The target was the protein translation factor SUI1 homolog of flowering plants (Mesangiospermae), and the binder was a nanobody.

Target sequence: MSDLDIQIPTAFDPFSEANAGDSGAAAGSKDYVHVRIQQRNGRKSLTTVQGLKKEFSYNKILKDLKKEFCCNGTVVQDPELGQVIQLQGDQRKNVSNFLVQAGIVKKEHIKIHGF

Starting nanobody: QVQLVESGGGLVQAGGSLRLSCAASGISLSRYTLAWYRQDPGKQRALVARIGLLGATSYDDSVKGRFTISRDNAKNTVHLQMNSLKPEDTAVYYCNADGLFADDGYWGQGTQVTVSS

Predicted complex (target, then binder):
């Protein structure tokens, strides 16, 4: 339940980085980035981003997303999913556009899920 | 193999303007957050202005309203327009490109800005 709680870590953690310019999109067929919306009772919706490659700095990505979209957000560690970016509100379109522009993932490798 | 090269620094009277430019080779700046930092003698570099991949900007309070950061992804450059310069703006200014991967950051060699009273 607490995955969406309003803790916003602003630290930039160094991650091992691959130069993933054009290759930042998945090279194979199976590792998709999943962008989901979650409606919370009595609270604004959350957008989650799951499946980004480990070589990306999730804290750097989160910092940029918050500044570009003027929204709250956090990175949480999920035992099954690994690191997950959470953003306040329905940011599915905004996040998808950012990830493609930044060269992190190709558009065809993003799965956007609705309610 | 990656180089960031600053230009446009120099000596200027207080109240004047300078335009700093930073040209990159070996990387495409379009995938980087870009920034200008300044360094005073004996101090760590301090952020002056920052521009994100989608154009969001932020500025140190001491330069708001006087400095403007901009990026030209087609020319692979970032600029700092410095207006209403003050003697306290005197410093070495560094261009920085910071990527979304760990250890994906680059610095220029710096350009001196000197503002005389």
């Amino acid at each position: 339940m607490s995955d969406l709680d309003i803790q916003i870590p602003t630290a930039f953690d160094p991650f091992s980085e691959a130069n993933a310019g054009d290759s930042g999109a998945a090279a194979g067929s199976k590792d998709y980035v999943h962008v989901r919306i979650q409606q919370r009772n009595g609270r604004k919706s959350l957008t989650t981003v799951q499946g980004l490659k480990k070589e990306f700095s999730y804290n750097k990505i989160l910092k940029d997303l918050k500044k570009e979209f003027c929204c709250n957000g956090t990175v949480v560690q999920d035992p099954e999913l690994g690191q997950v970016i959470q953003l306040q509100g329905d940011q599915r379109k905004n996040v998808s556009n950012f990830l493609v522009q930044a060269g992190i993932v190709k558009k065809e490798h993003i799965k956007i899920h609705g309610f | 193999q990656v180089q960031l090269v600053e230009s446009g620094g120099g000596l200027v009277q207080a109240g004047g303007s300078l335009r700093l430019s930073c040209a990159a080779s070996g990387i495409s700046l379009s995938r980087y957050t870009l920034a200008w930092y300044r360094q005073d003698p004996g101090k760590q570099r301090a952020l002056v202005a920052r521009i994100g991949l989608l154009g969001a900007t932020s500025y140190d309070d001491s330069v708001k309203g006087r400095f403007t950061i901009s990026r030209d992804n087609a020319k692979n450059t970032v600029h700092l327009q410095m207006n209403s310069l003050k003697p306290e703006d005197t410093a070495v200014y560094y261009c920085n490109a910071d990527g979304l991967f760990a250890d994906d950051g680059y610095w220029g060699q710096g350009t001196q800005v000197t503002v005389s009273s």

The site comprised two helical stretches, Lys60 to Phe69 and Asn94 to Ala102, with the adjoining loop residues Glu55 to Ser57, Gly103 and Ile104. Numbering ran sequentially along each chain and followed no antibody scheme. All structures and outcomes were computational predictions, untested by experiment.

## Variant 1: position 104

Mutating aspartate 104 to alanine in CDR3 was predicted to be harmless but brought no gain. Neither residue kept a steady contact with the target, although binder Gly99 lost its backbone hydrogen bond to target Lys60. The starting nanobody remained the working design.

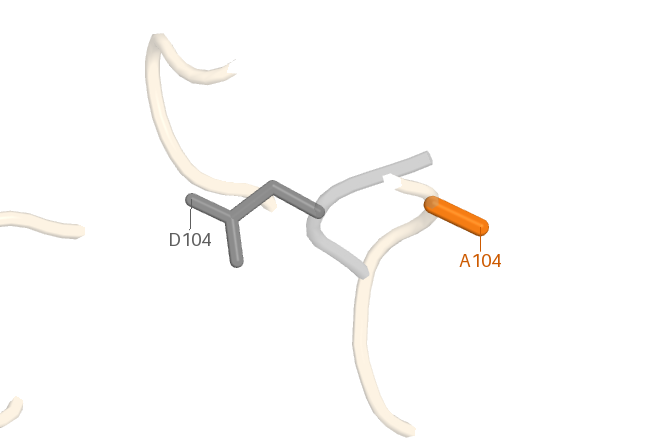
Aspartate 104 to alanine, with the old binder laid onto the new pose, the old side chain gray, the new one orange and no target residue (otherwise blue) near enough to draw. Each close-up shows one of several predicted models, with close polar atoms joined by dashes; the text counts only contacts that most of the models share.

## Variant 2: position 31

The calculation disfavored arginine 31 to leucine in CDR1, and it was dropped. The arginine had only grazed target Ala102 and Gly103, yet with leucine the nanobody could not be placed reliably. Such light contacts did not explain the loss.

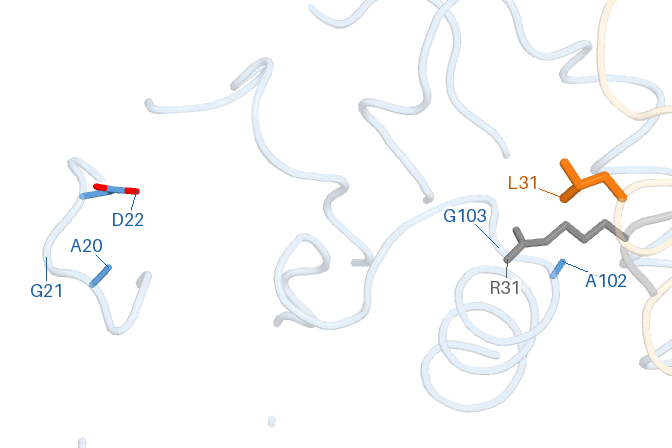
Arginine 31 to leucine, with target Asp22, Ala102 and Gly103.

## Variant 3: positions 31, 53 and 56

Combining arginine 31 to histidine, leucine 53 to serine and alanine 56 to aspartate gave a poorer predicted binder, which was discarded. In CDR2, Leu53 had rested on target Phe98 and Ala102, and Ala56 on target Glu68. The new binding mode was uncertain. Lost hydrophobic contact or repulsion from Glu68 may have contributed, but no mutation could be singled out.

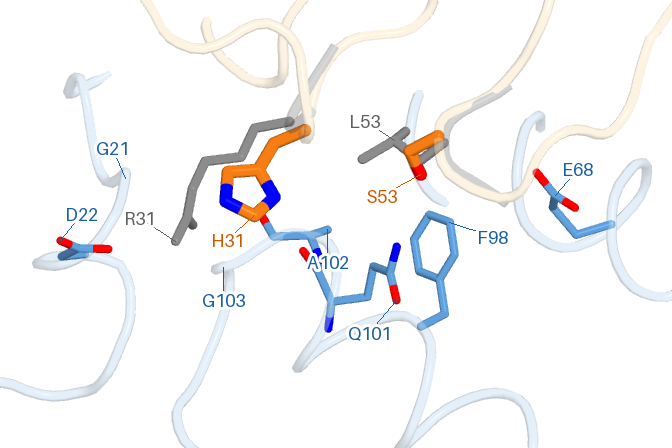
Leucine 53 to serine and arginine 31 to histidine, laid onto the earlier pose, with target Glu68, Phe98 and Ala102.

## Variant 4: positions 98, 100 and 101

Aspartate 98 to glutamate, leucine 100 to glycine and phenylalanine 101 to proline were together predicted to be harmful and were not kept. Binder Asp98 had formed a salt bridge with target Lys60, while the backbones of binder Leu100 and Phe101 had bonded to target Ser57 and Lys60, respectively. No dependable complex emerged, perhaps because flexible glycine and rigid proline altered the shape of CDR3.

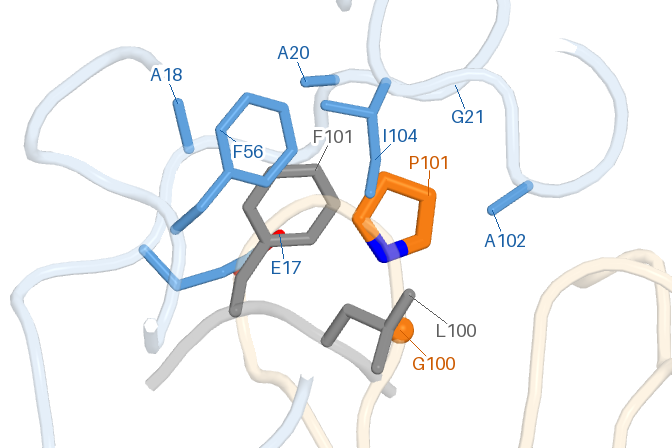
Leucine 100 to glycine and phenylalanine 101 to proline, laid onto the earlier pose, with target Phe56, Ala102 and Ile104.

## Variant 5: position 101

Phenylalanine 101 to arginine made a far better predicted binder. Like phenylalanine, the arginine lay against target Glu55 and Phe56 and bonded through its backbone to target Lys60, but it added a salt bridge with Glu55. Its long side chain probably preserved the packing while supplying a complementary charge. This variant became the working design.

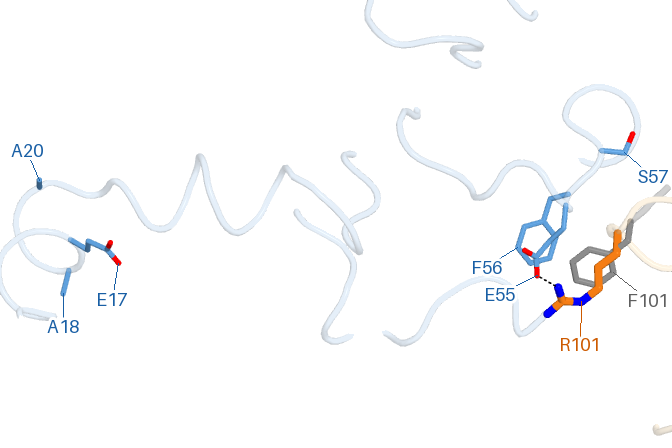
Phenylalanine 101 to arginine, with target Glu55, Phe56 and Ser57.

## Variant 6: position 53

Leucine 53 to tyrosine was disfavored by the calculation, so leucine stayed. Tyrosine retained the backbone hydrogen bond to target Glu68 and the contacts with target Phe98 and Ala102, but touched target Asp64 in place of Gln101. Binder Leu54 also reached target Phe69. These modest changes offered no clear cause.

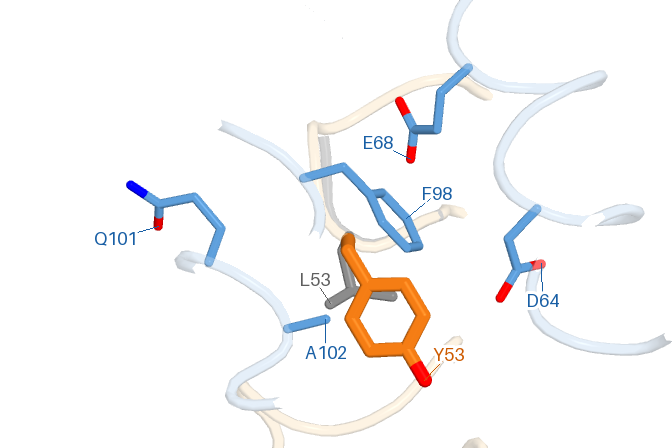
Leucine 53 to tyrosine, with target Asp64, Glu68, Phe98, Gln101 and Ala102.

## Variant 7: positions 33, 98 and 101

A variant carrying threonine 33 to histidine, aspartate 98 to glutamate and arginine 101 to glutamate was a far poorer predicted binder and was set aside. The replaced residues had made a hydrogen bond to target Asp64 and salt bridges with target Lys60 and Glu55, respectively. The variant had no reliable placement. Charge reversal beside Glu55 was a plausible cause, though inseparable from the other mutations.

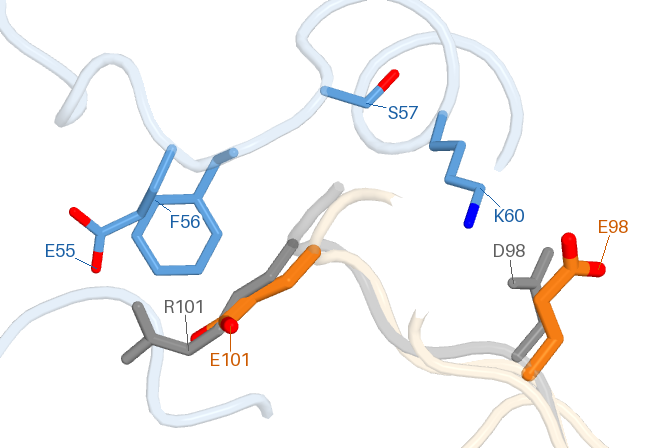
Arginine 101 to glutamate and aspartate 98 to glutamate, with target Glu55, Phe56, Ser57 and Lys60.

## Variant 8: position 50

In CDR2, arginine 50 to histidine was predicted to be harmful and was not adopted. Arginine had formed a salt bridge with target Asp64 and lain against target Lys67 despite their like charges. Histidine only brushed Lys67, and binder Thr33 lost its hydrogen bond to Asp64. The new side chain may have been too small to cover this part of the helix.

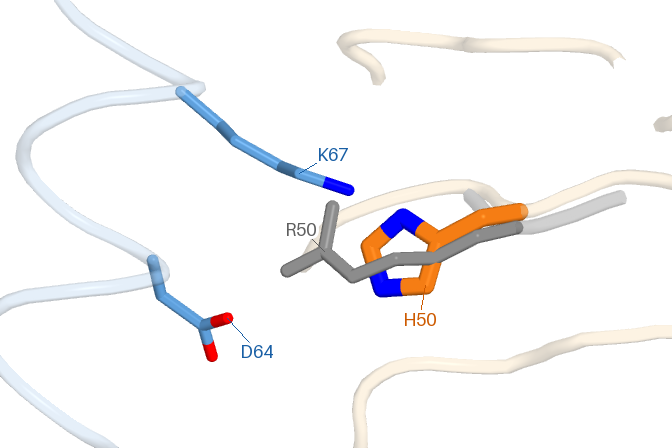
Arginine 50 to histidine, with target Asp64 and Lys67.

## Variant 9: position 54

The calculation was essentially indifferent to leucine 54 to phenylalanine, and the working design kept leucine. Both residues bonded through the backbone to target Glu68 and sat against target Glu68, Phe98 and Gln101. The ring also reached target Asn97, while binder Arg101 lost its backbone bond to target Lys60. Extra hydrophobic bulk thus seemed tolerable without being useful.

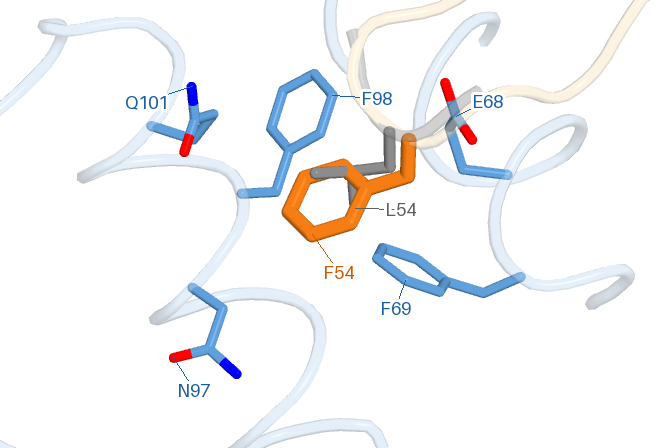
Leucine 54 to phenylalanine, with target Glu68, Phe69, Asn97, Phe98 and Gln101.

## Variant 10: position 54

Leucine 54 to arginine was strongly disfavored by the calculation and was discarded. Leucine's contacts with target Glu68, Phe98 and Gln101 gave way to an ill-defined complex. Although Glu68 offered an opposite charge, burying arginine beside Phe98 was probably too costly.

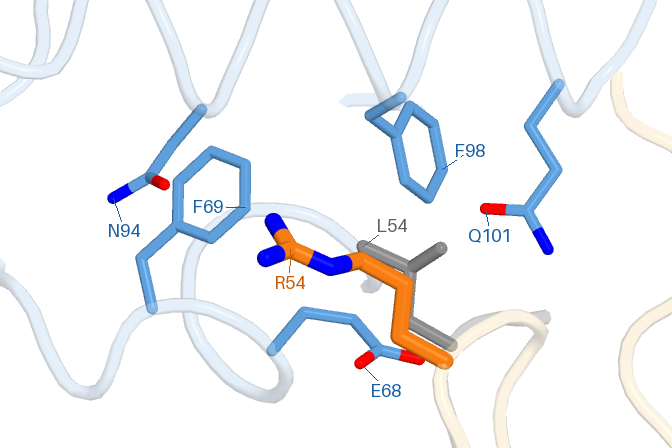
Leucine 54 to arginine, with target Glu68, Phe69, Asn94, Phe98 and Gln101.

## Variant 11: position 100

Leucine 100 to alanine was predicted to be helpful and entered the working design. Leucine had touched target Lys60, Ile61, Phe98 and Ile104, whereas alanine met target Phe56, Ile61 and Ile104 and kept the backbone pairing with Ser57. Binder Leu54 gained contact with target Phe69, and binder Ala102 lost its backbone bond to target Glu55. The smaller side chain may have let the loops settle more comfortably.

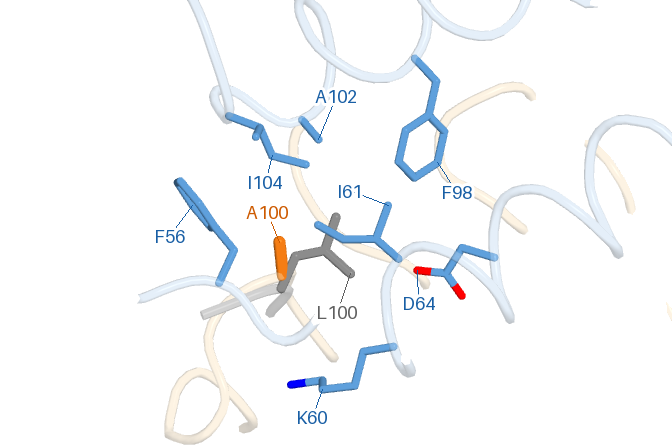
Leucine 100 to alanine, with target Phe56, Lys60, Ile61, Phe98 and Ile104.

## Variant 12: position 104

Aspartate 104 to isoleucine yielded a poorer predicted binder and was not retained. Aspartate had lain just within reach of target Lys60, to which isoleucine made a backbone hydrogen bond. Binder Ala102 regained its bond to target Glu55, but binder Arg101 no longer packed against that glutamate. This loss may have outweighed the added bonds.

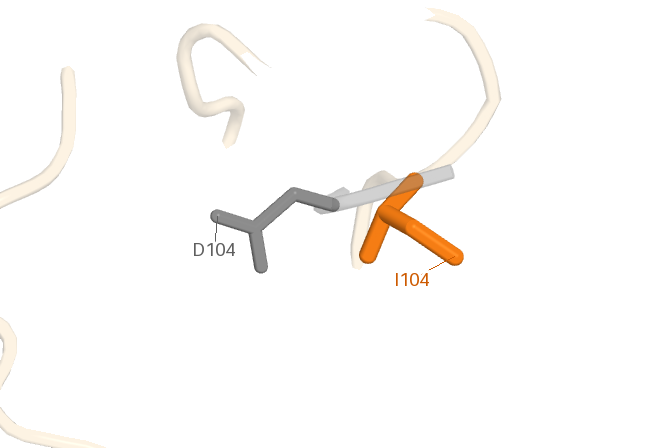
Aspartate 104 to isoleucine, with no target residue near enough to draw.

## Variant 13: positions 31, 53 and 104

Together, arginine 31 to phenylalanine, leucine 53 to methionine and aspartate 104 to arginine were predicted to be very harmful, and none was kept. Binder Phe31 touched target Gly103 as well as Ala102, Met53 lacked leucine's contact with target Gln101, and Arg104 found no steady partner. Binder Ser30 also lost its backbone bond to Gln101. Reduced contact with that glutamine may have mattered, but the individual effects were unresolved.

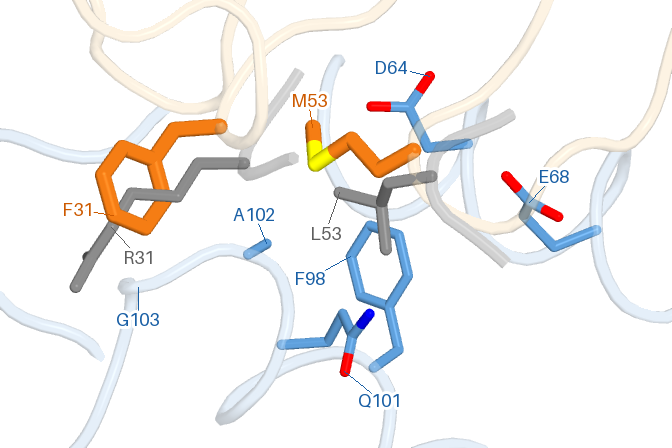
Leucine 53 to methionine and arginine 31 to phenylalanine, with target Phe98, Gln101, Ala102 and Gly103.

## Variant 14: positions 50, 53 and 58

Arginine 50 to tryptophan, leucine 53 to tyrosine and serine 58 to asparagine were jointly favored by the calculation, and all joined the working design. Binder Trp50 lay across target Asp64 and Lys67, while the salt bridge and the hydrogen bond from binder Thr33 to Asp64 disappeared. Binder Tyr53 preserved leucine's contacts, and Asn58 lost serine's faint contact with Lys67.

Binder Arg31 shifted from target Ala102 to Gly103 and formed hydrogen bonds to the backbone of target Val100 and Gln101. Since Tyr53 alone had been disfavored in an earlier background, its effect may have depended on its neighbors, and no single mutation could be credited.

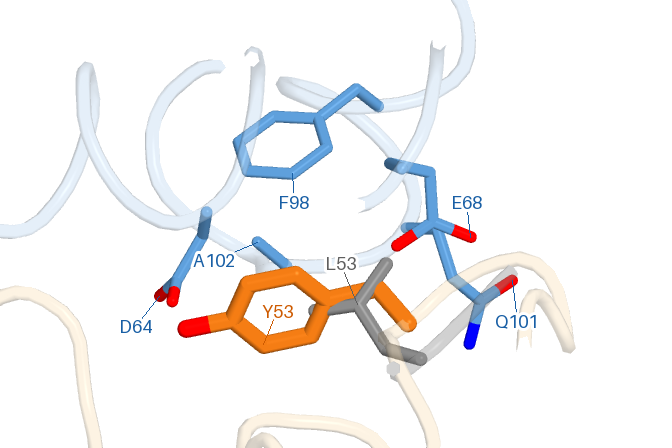
Leucine 53 to tyrosine, with target Asp64, Glu68, Phe98, Gln101 and Ala102.

## Variant 15: positions 52, 98 and 102

Glycine 52 to proline, aspartate 98 to serine and alanine 102 to tyrosine produced a much poorer predicted binder, which was dropped. Binder Gly52 and Ala102 had made only glancing contacts, whereas Asp98 had paired with target Lys60. The nanobody's position became uncertain, possibly through loss of that salt bridge or strain from the larger residues.

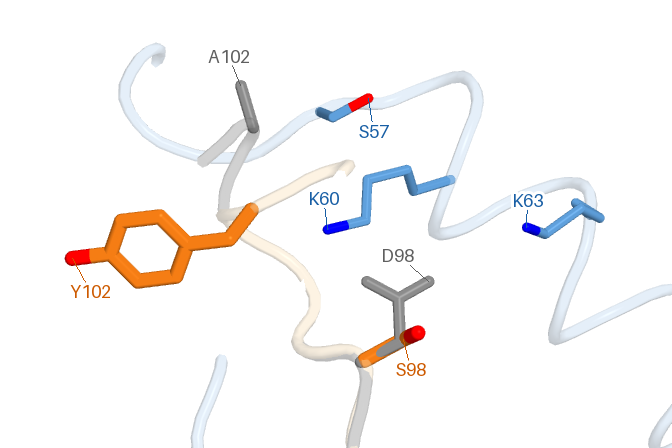
Alanine 102 to tyrosine and aspartate 98 to serine, laid onto the earlier pose, with target Ser57, Lys60 and Lys63.

## Variant 16: position 54

Leucine 54 to tyrosine was heavily disfavored by the calculation and was not carried forward. Tyrosine kept leucine's contacts with target Glu68, Phe69, Asn97, Phe98 and Gln101 and added hydrogen bonds to the backbone of Asn97 and Phe98, so contacts alone did not explain the result. Because phenylalanine had been tolerated earlier, the cost may have lain in burying the hydroxyl group.

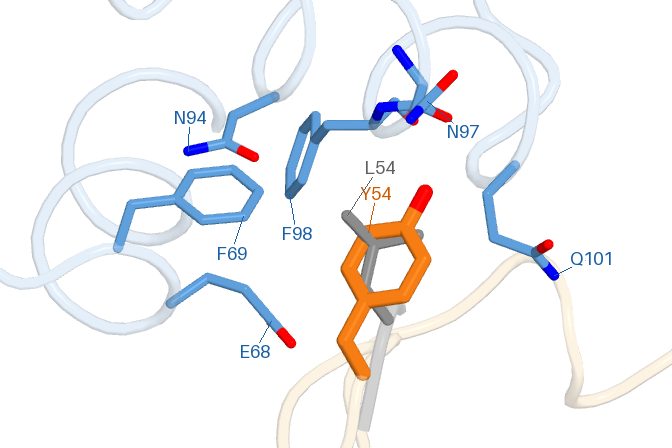
Leucine 54 to tyrosine, with target Glu68, Phe69, Asn97, Phe98 and Gln101.

## The final design and the target's preferences

Variant 14 was the best design overall and a far better predicted binder than the starting nanobody, with a confidently modelled interface. It carried arginine 50 to tryptophan, leucine 53 to tyrosine, serine 58 to asparagine, leucine 100 to alanine and phenylalanine 101 to arginine.

Final sequence: QVQLVESGGGLVQAGGSLRLSCAASGISLSRYTLAWYRQDPGKQRALVAWIGYLGATNYDDSVKGRFTISRDNAKNTVHLQMNSLKPEDTAVYYCNADGARADDGYWGQGTQVTVSS

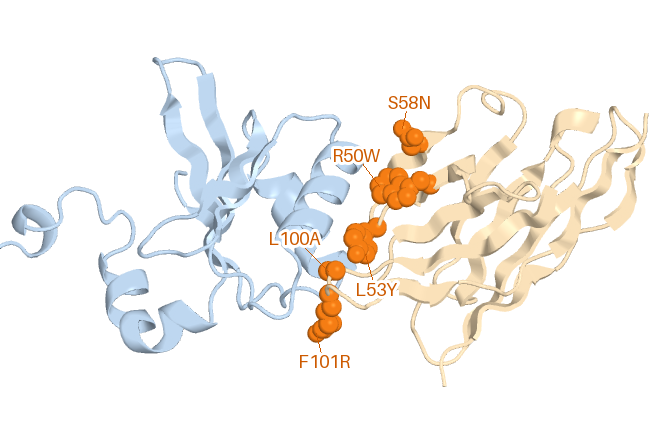
The whole final complex, with the target pale blue, the binder pale orange and side chains differing from the start as orange spheres.

In CDR3, the predictions favored arginine at position 101, beside target Glu55, and a small nonpolar residue at position 100, against target Phe56, Ile61 and Ile104. Every working design kept Asp98, the partner of target Lys60, although it was never mutated alone.

In CDR2, they favored a hydrocarbon side chain at position 54, with leucine lying against target Phe69 and Phe98 while the backbone of binder residues 53 to 56 bonded to target Glu68. Large aromatic residues at positions 50 and 53 were favored as part of a combination. In CDR1, Arg31 engaged the backbone at the end of a target helix, and every variant lacking it fared worse.

The predictions argued against arginine or tyrosine at binder position 54, histidine at 50, leucine at 31 and isoleucine at 104, and against combinations that altered the salt-bridging residues of CDR3. Added hydrogen bonds alone were no assurance of a better predicted binder.